Q: How does an antibody grip a surface of loops and strands where acidic and basic side chains sit side by side? That is the problem at this site on an anti-sigma factor antagonist.

The target is: MSVNTQVSADGQKLTISIKGRFDFAKHQAFRDSFGQVDNQRLNAIVVDLKEVTYLDSSALGMLLLLRDHAGGDDSDVRLVNSSSDVRKILAISNFDKLFDIS

The starting Fv is: VH: QVQLVQSGAEVKKPGASVKVSCKASGYTFVSHNINWVRQAPGQGLEWMGWIRPSNGGTDYAQKVQGRVTMTADTSTSTAYMDLRSLRSDDTAVYYCARIYVNKRRLSEGVWGQGTTVTVSS VL: DIVMTQTPLSLSVTPGQPASISCKSSQSLNSGDKRVSLYWYLQKPGQPPQLLIYEVSNRYSGVPDRFSGSGSGTDFTLKISRVEAEDVGIYYCMQLEFAPGTFGQGTKVEIK

Modelled complex:
């Protein structure tokens, strides 16, 4: 419920939607959302933060793990729909240099 | 270069089955899904489904659900589309394709040449 | 299923003149991702479709700059700034944002 996934019509874009607090309690569910070998061959990953009410340092670490899994500097990981509070945390952490944030 | 080469034209009777092959070359076969799209004579394009070669996962359009099986043989880099219980309105050109294109990942969109399947009594 | 509606269905254009094709989706394609999986294809007789535009507005490799795409939400447009003889064929939009993938019904472009 708190971490949901959807795959695009051609199976090449994964959307991970997070609801509520994005903190260490969601670690296993977040890892499971992209942890399959087949998910490593995705061309794009979208993390939808629309329903995220709080995001802490463990969540930032999980996003970095996702980026590494998706190919590091060659990755296409997009963070979308963040609230102003979440956006400030991402900006302070310089995540705009690592992710496509909108 | 990336290529998708399909099997030749088929003529079938109603009630029969057809299996179209799509041989991939020029890339790592398991890295991309293969989509199947068909086009009836004088009509538009209709998406049928895809196969993920790395694990055999599929998704089928509801119109063909229950009559289609898509498979992949990673040892030969070949995808297959098997359509059963053929009807005259299954007459079409059948395409396999790598459709997804991503500027950041530099992935290529490639279509096979098409396989004409004719279903007639 | 998301219905993609193209207008016009047929277009007769004097060489060198602009052309514009509309594609409207039955539901918004903005699922939170601004890079919408909306594609434009040209199909010439006897050939498979050729990709022109991906993710709404990005020209595919080798596509002339007279082709441009734009739009968001439910409304998307392909423009050809100066139609040439080689541009004749049937143009399709396609969405892959939501399963199942769906095509518009096509727009036939002819030279007058």
């Amino acid at each position: 419920m708190s971490v949901n996934t959807q795959v695009s019509a051609d199976g090449q874009k994964l959307t991970i939607s997070i609801k509520g607090r994005f903190d260490f309690a969601k670690h296993q569910a977040f890892r499971d959302s992209f942890g399959q070998v087949d998910n490593q061959r995705l061309n794009a990953i979208v993390v939808d933060l629309k329903e995220v009410t709080y995001l802490d340092s463990s969540a930032l670490g999980m996003l970095l793990l996702l980026r590494d899994h998706a190919g590091g500097d060659d990755s296409d990981v997009r963070l979308v729909n963040s609230s102003s509070d979440v956006r400030k945390i991402l900006a302070i952490s310089n995540f705009d240099k690592l992710f496509d944030i909108s | 270069q990336v290529q998708l080469v399909q099997s030749g034209a088929e003529v079938k009777k109603p009630g029969a089955s057809v299996k179209v092959s799509c041989k991939a070359s020029g890339y790592t076969f398991v890295s991309h899904n293969i989509n199947w799209v068909r086009q009836a004579p004088g009509q538009g394009l209709e998406w049928m489904g895809w196969i993920r070669p790395s694990n055999g996962g599929t998704d089928y359009a509801q119109k063909v659900q229950g009559r289609v099986t898509m498979t992949a043989d990673t040892s030969t880099s070949t995808a297959y589309m098997d359509l059963r219980s053929l009807r005259s309105d299954d007459t079409a050109v059948y395409y396999c394709a790598r459709i997804y294109v991503n500027k950041r990942r530099l992935s290529e969109g490639v279509w096979g040449q098409g396989t004409t399947v004719t279903v007639s009594s | 299923d998301i219905v993609m509606t193209q207008t016009p269905l047929s277009l007769s254009v004097t060489p060198g003149q602009p052309a514009s094709i509309s594609c409207k989706s039955s539901q918004s394609l903005n699922s939170g991702d601004k890079r919408v999986s909306l594609y434009w294809y040209l199909q010439k007789p006897g050939q498979p479709p050729q990709l022109l535009i991906y993710e709404v507005s990005n020209r595919y490799s080798g596509v002339p700059d007279r082709f441009s795409g734009s739009g968001s939400g439910t409304d998307f447009t392909l423009k050809i700034s100066r139609v040439e003889a080689e541009d004749v064929g049937i143009y399709y939009c396609m969405q892959l944002e939501f399963a199942p993938g769906t095509f518009g019904q096509g727009t036939k472009v002819e030279i007058k």

A: Polar groups that give up water need suitable partners in return. All structures and binding effects here are predictions, not experimental findings. Binder residues carry VH or VL, and unprefixed residues belong to the target. Numbering is sequential along each chain. Each mutant is built on and compared with the best design so far, the incumbent.

Q: Would VH R105H be a step backward for this binder?

A: No, the prediction is more like standing still. In CDR-H3, arginine rests against N43, whereas histidine rests against D76. VH N102 loses its hydrogen bonds while the VL S31 backbone gains one to N81, perhaps compensating. The starting design stays.

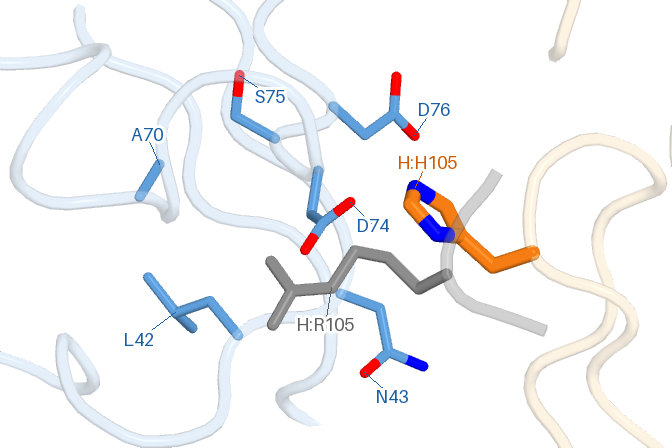
VH R105H near N43 and D76, with the old side chain gray, the new one orange and target residues blue. Only one of the repeated predictions is pictured each time, with dashes for its possible hydrogen bonds; the discussion ignores those that don't recur across predictions.

Q: Give a verdict on VL E97D: tighter, looser, or same binding?

A: Looser, by prediction. This CDR-L3 glutamate forms a salt bridge with K13. Aspartate keeps the charge but may be too short, though the mutant has no reliable pose to confirm that.

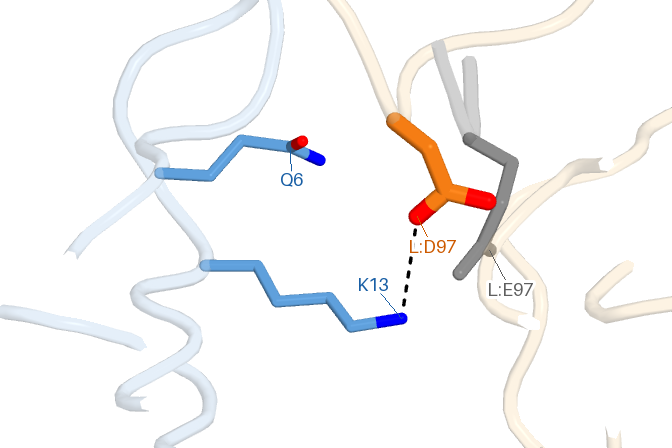
VL E97D beside Q6 and K13.

Q: Is the interaction with the target likely to be reinforced by VH Y100N?

A: Yes, it is predicted to be reinforced. Tyrosine in CDR-H3 lies against D10, Q12 and N43. Asparagine still touches the latter two, and hydrogen-bonds to N43 and, through its backbone, D10. VH S107 also gains a bond to N43, suggesting that a compact amide suits this polar patch. This mutant becomes the incumbent.

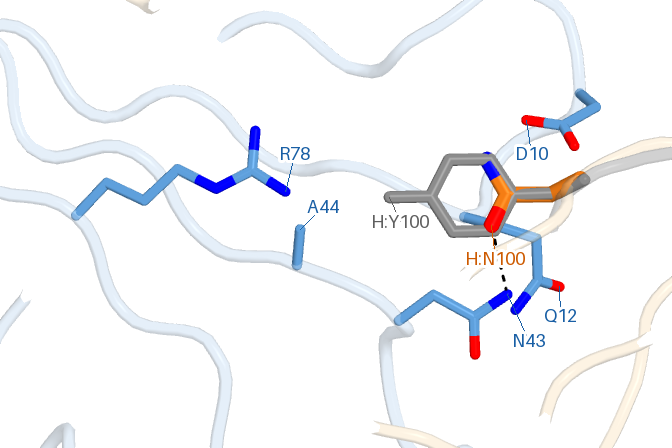
VH Y100N among D10, Q12 and N43.

Q: Is the VL L96N mutant worth pursuing for binding?

A: Yes, it is expected to bind better. Leucine in CDR-L3 leans on A9 and D10. Asparagine keeps the backbone-to-backbone hydrogen bond with A9 and adds bonds to the backbone and side chain of D10, which a hydrocarbon side chain cannot make. The mutation is carried forward.

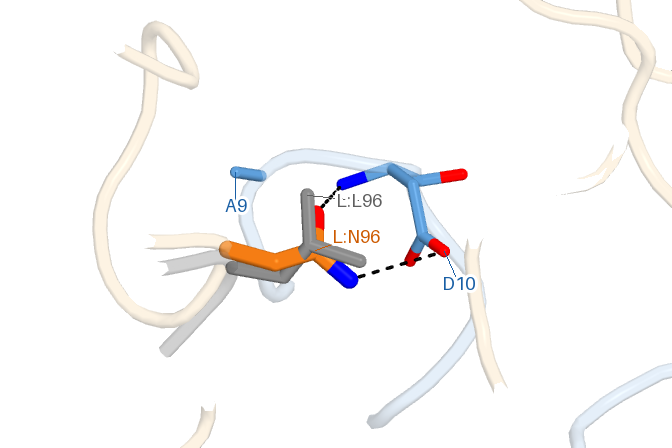
VL L96N next to A9 and D10.

Q: True or false: VL N96A binds the target less tightly than the incumbent does.

A: True, its modelled binding is weaker. Alanine retains the A9 backbone bond but gives up the D10 contacts, supporting the idea that the amide provides the benefit.

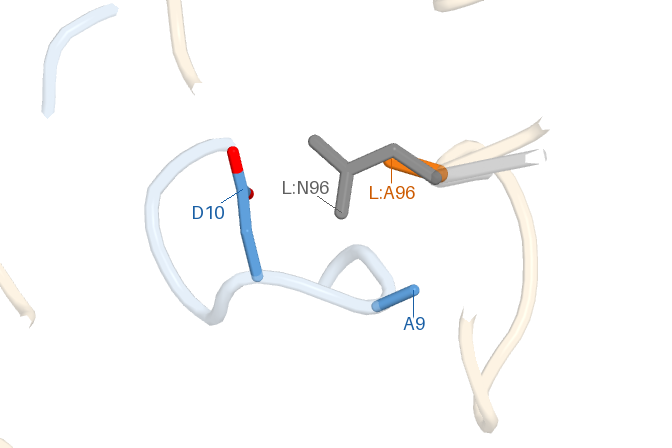
VL N96A next to A9 and D10.

Q: Is binding impaired by VH S31G?

A: No, predicted binding is preserved. Serine and glycine alike only graze Q12 and R41 from CDR-H1, so there seems little to lose. The incumbent keeps serine.

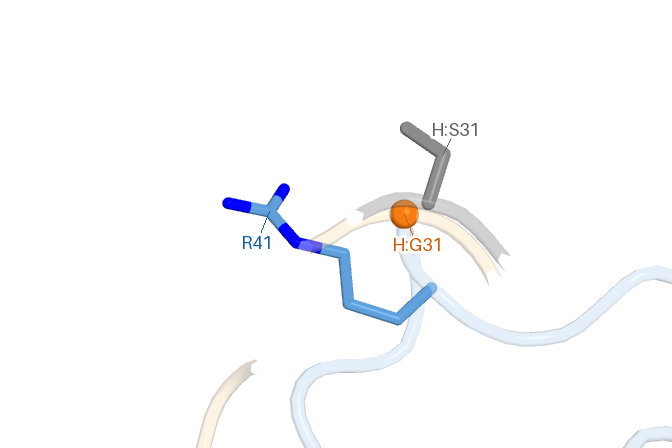
VH S31G near R41.

Q: Would VL G32M be a step backward?

A: No, computed binding hardly moves. The CDR-L1 backbone bonds to N81 either way, and methionine adds contact with T15 and D48 to no evident benefit. The mutation is not kept.

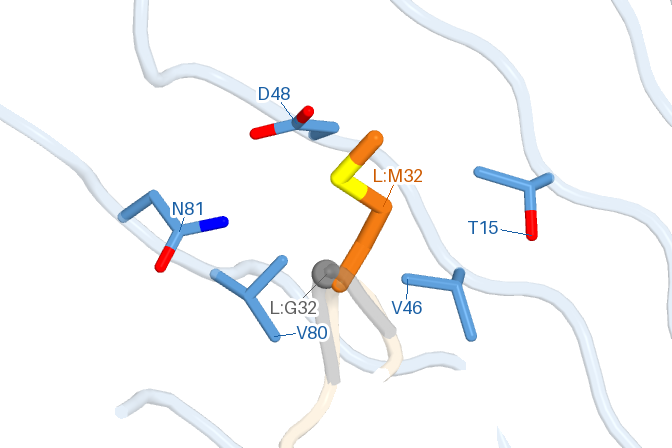
VL G32M with T15, D48 and N81.

Q: Your verdict on VH N33R: tighter, looser, or the same?

A: Far looser, the model says. This CDR-H1 asparagine hydrogen-bonds to Q12 and the D10 backbone. Arginine is probably too long for that arrangement, but the mutant cannot be placed with confidence.

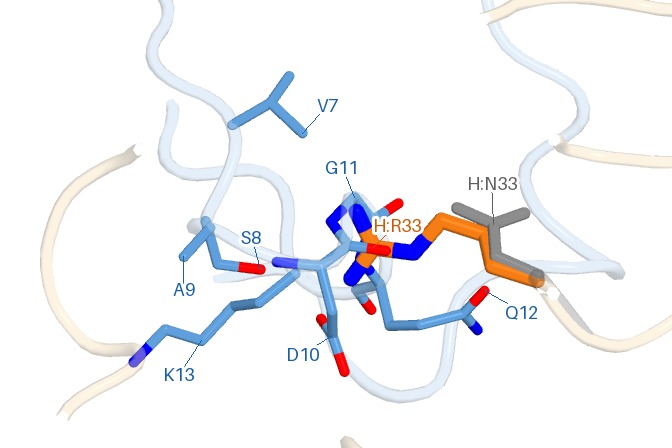
VH N33R laid onto the earlier design's pose, near D10, G11 and Q12.

Q: Is VH R52L likely to reinforce the interaction?

A: No, it is predicted to undermine it severely. Arginine in CDR-H2 hydrogen-bonds to the G11 backbone, while leucine merely touches R41. The bonds from VH N33 to Q12 and VH N100 to D10 also vanish, so the disturbance appears to spread.

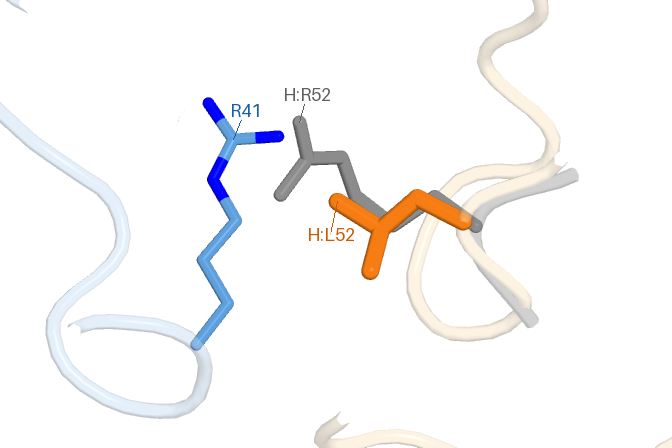
VH R52L near R41, with the old binder laid onto the new pose.

Q: Is VH I99L worth pursuing for binding?

A: No, it is expected to bind worse. Both isomers only brush D10 from CDR-H3, so the contacts do not explain the loss.

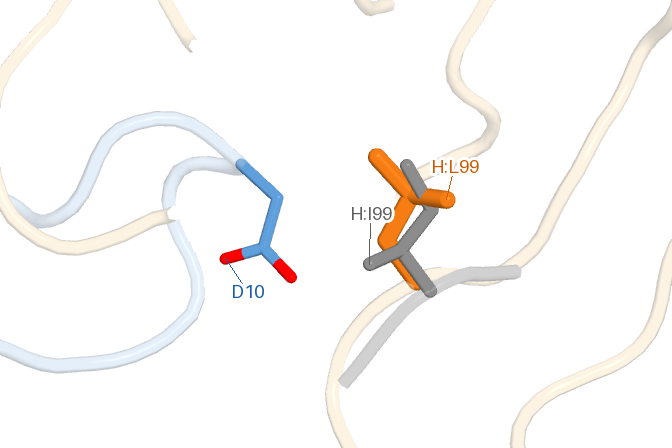
VH I99L near D10.

Q: True or false: VH R52Y binds less tightly than the incumbent.

A: True, as modelled. Tyrosine trades the G11 backbone bond for a bond to D38 and contact with R41. Despite gains elsewhere, VH N33 again loses Q12, suggesting that arginine helps keep this loop of the target aligned with the binder.

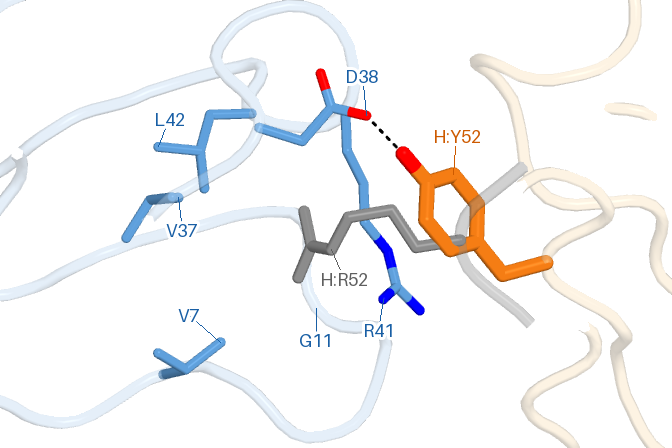
VH R52Y with G11, D38 and R41.

Q: Is binding impaired by VL G101E?

A: Yes, predicted binding is badly impaired. This CDR-L3 glycine scarcely reaches A9. Glutamate might crowd the site or repel D10, but without a dependable pose that is conjecture.

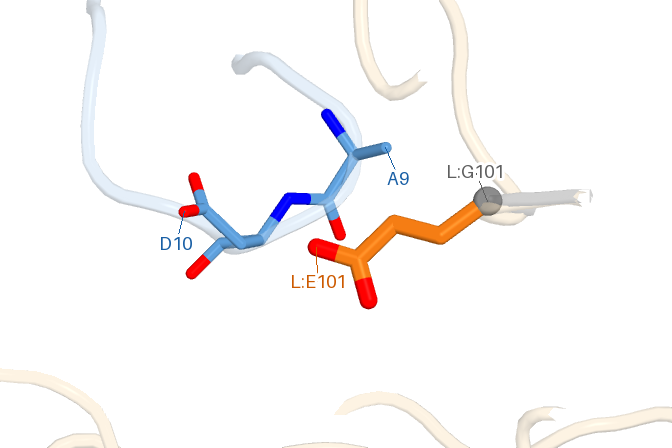
VL G101E laid onto the earlier design's pose, near A9 and D10.

Q: Would VH N102S set this binder back?

A: Yes, computed binding worsens greatly. This CDR-H3 asparagine links the N43 backbone and D76 through hydrogen bonds. Serine may be too short to span them, though the mutant's pose is uncertain.

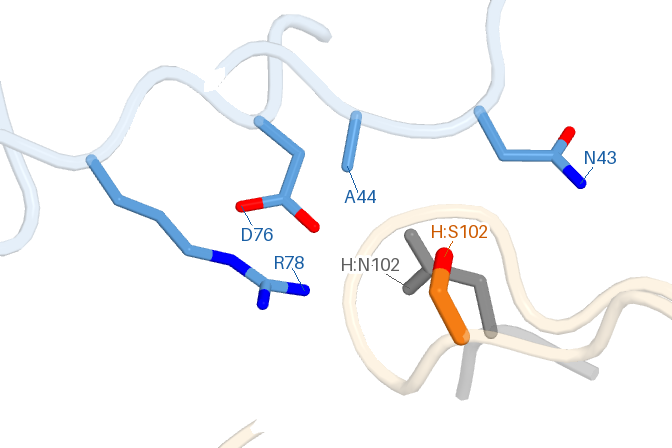
VH N102S near N43 and D76.

Q: Tighter, looser, or the same with VL D33A?

A: Looser, by prediction. Aspartate in CDR-L1 forms salt bridges with K13 and R78 and touches V46, whereas alanine only skims the target's S102. Other VL residues pick up K13 and R78, apparently without making up the difference.

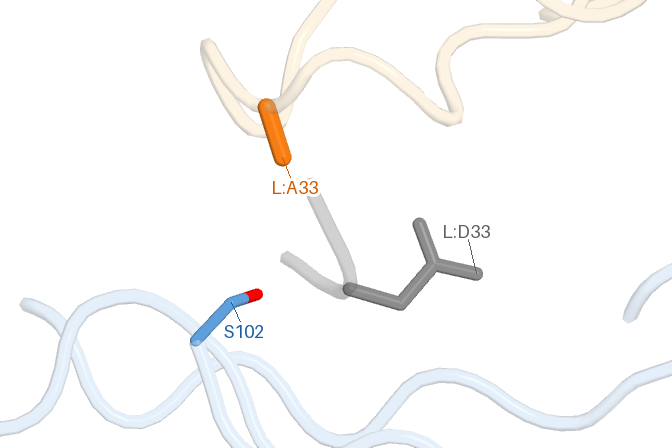
VL D33A near the target's S102, with the old binder laid onto the new pose.

Q: Is the interaction likely to be reinforced by VL N96Y?

A: No, it is expected to be much weakened. The A9 backbone bond survives and the ring lies against A9 and D10, but the hydrogen bonds to D10 disappear. As with leucine, bulk seems a poor substitute for them.

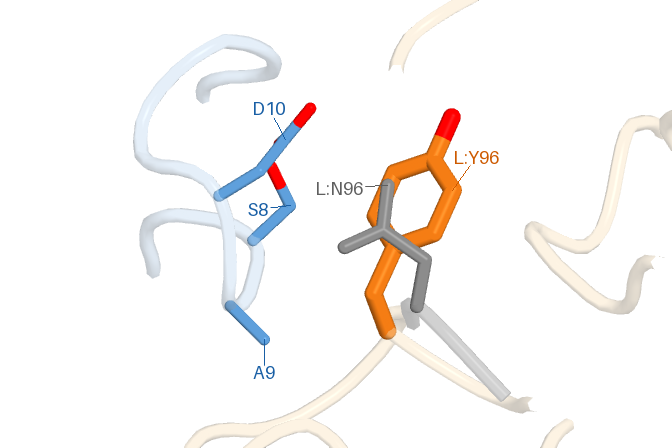
VL N96Y beside S8, A9 and D10.

Q: Is the VL G32P mutant worth pursuing?

A: Yes, it is predicted to bind better. Proline keeps the N81 backbone bond and adds contact with T15 and D48. K13 gains bonds from VL S31 and the VL R35 backbone while losing its salt bridge to VL E97. Since methionine also reaches T15 and D48, the benefit may come from proline restraining the loop. This is the new incumbent.

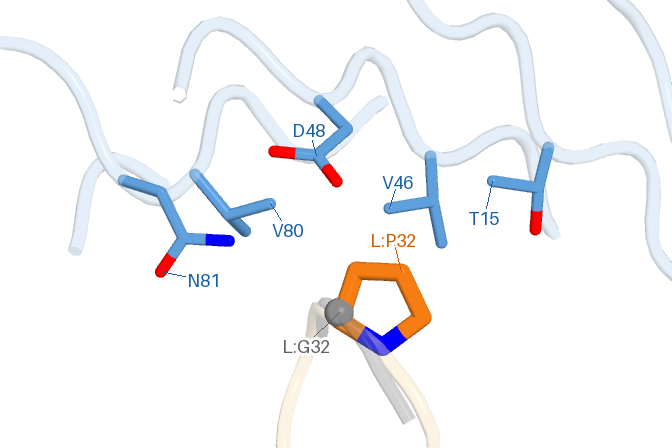
VL G32P with T15, D48 and N81.

Q: True or false: VL P32Y binds less tightly than that incumbent.

A: True, in the model. Tyrosine keeps the same partners, but K13 loses its new hydrogen bonds and returns to VL E97. That again points to loop shape.

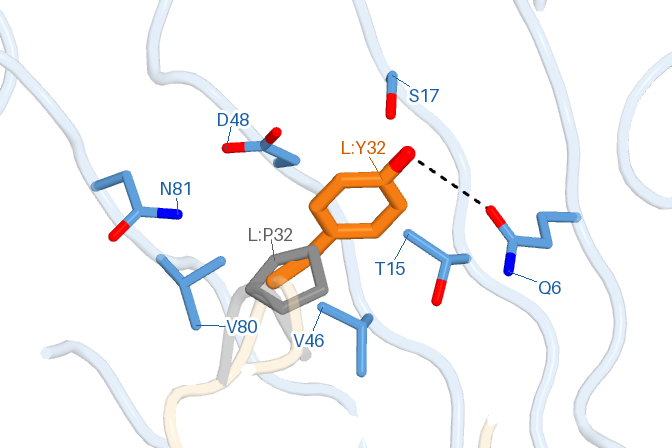
VL P32Y with T15, D48 and N81.

Q: Is binding impaired by VL R35Y?

A: Yes, modelled binding falls sharply. Tyrosine still touches R78 from CDR-L1, but the salt bridge to D100 and the backbone bond to K13 are gone. These presumably outweigh any relief from removing a positive charge beside R78.

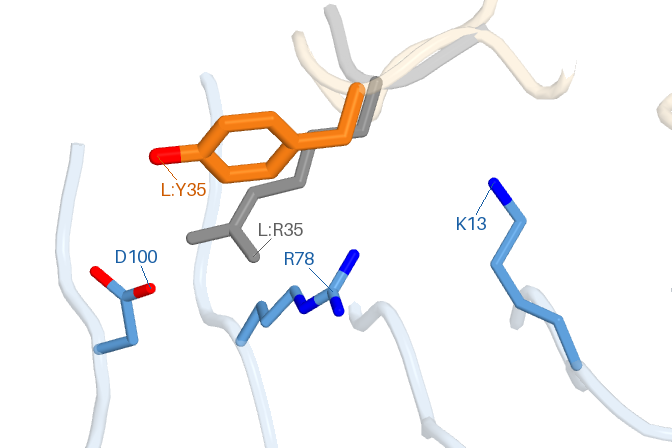
VL R35Y among K13, R78 and D100.

Q: Which design ranks highest overall?

A: The one carrying VH Y100N and VL G32P/L96N. It is predicted to bind far better than the start, with a confidently modelled interface.

Its sequence is: VH: QVQLVQSGAEVKKPGASVKVSCKASGYTFVSHNINWVRQAPGQGLEWMGWIRPSNGGTDYAQKVQGRVTMTADTSTSTAYMDLRSLRSDDTAVYYCARINVNKRRLSEGVWGQGTTVTVSS VL: DIVMTQTPLSLSVTPGQPASISCKSSQSLNSPDKRVSLYWYLQKPGQPPQLLIYEVSNRYSGVPDRFSGSGSGTDFTLKISRVEAEDVGIYYCMQNEFAPGTFGQGTKVEIK

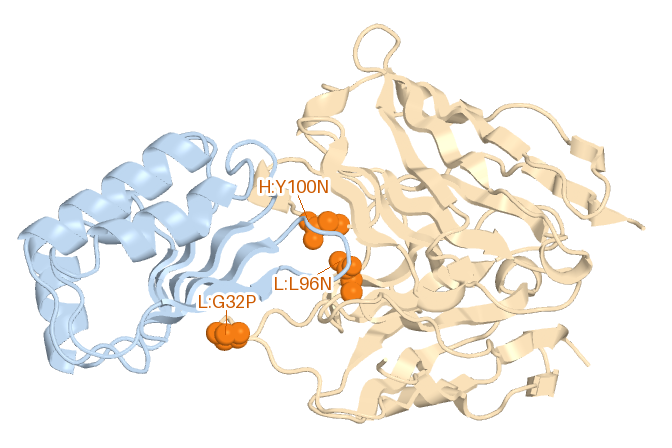
The whole final complex, with the target pale blue, the binder pale orange and side chains that differ from the start as orange spheres.

Q: What does this target want from a binder?

A: The predictions favor closely fitted hydrogen bonding. The A9 to Q12 loop takes asparagines at VH 33 and VL 96 and arginine at VH 52, with VH W50 alongside. N43 takes asparagines at VH 100 and VH 102, the latter also reaching D76. Charges should be paired, VL D33 with K13 and R78, and VL R35 with D100, while proline does best of the residues tried at VL 32.

They disfavor shortening these polar side chains or replacing them with bulk, even when new contacts appear. They also favor leaving VL E97, VL G101 and VH I99 alone: sparse contact with the target does not mean a position is free to change.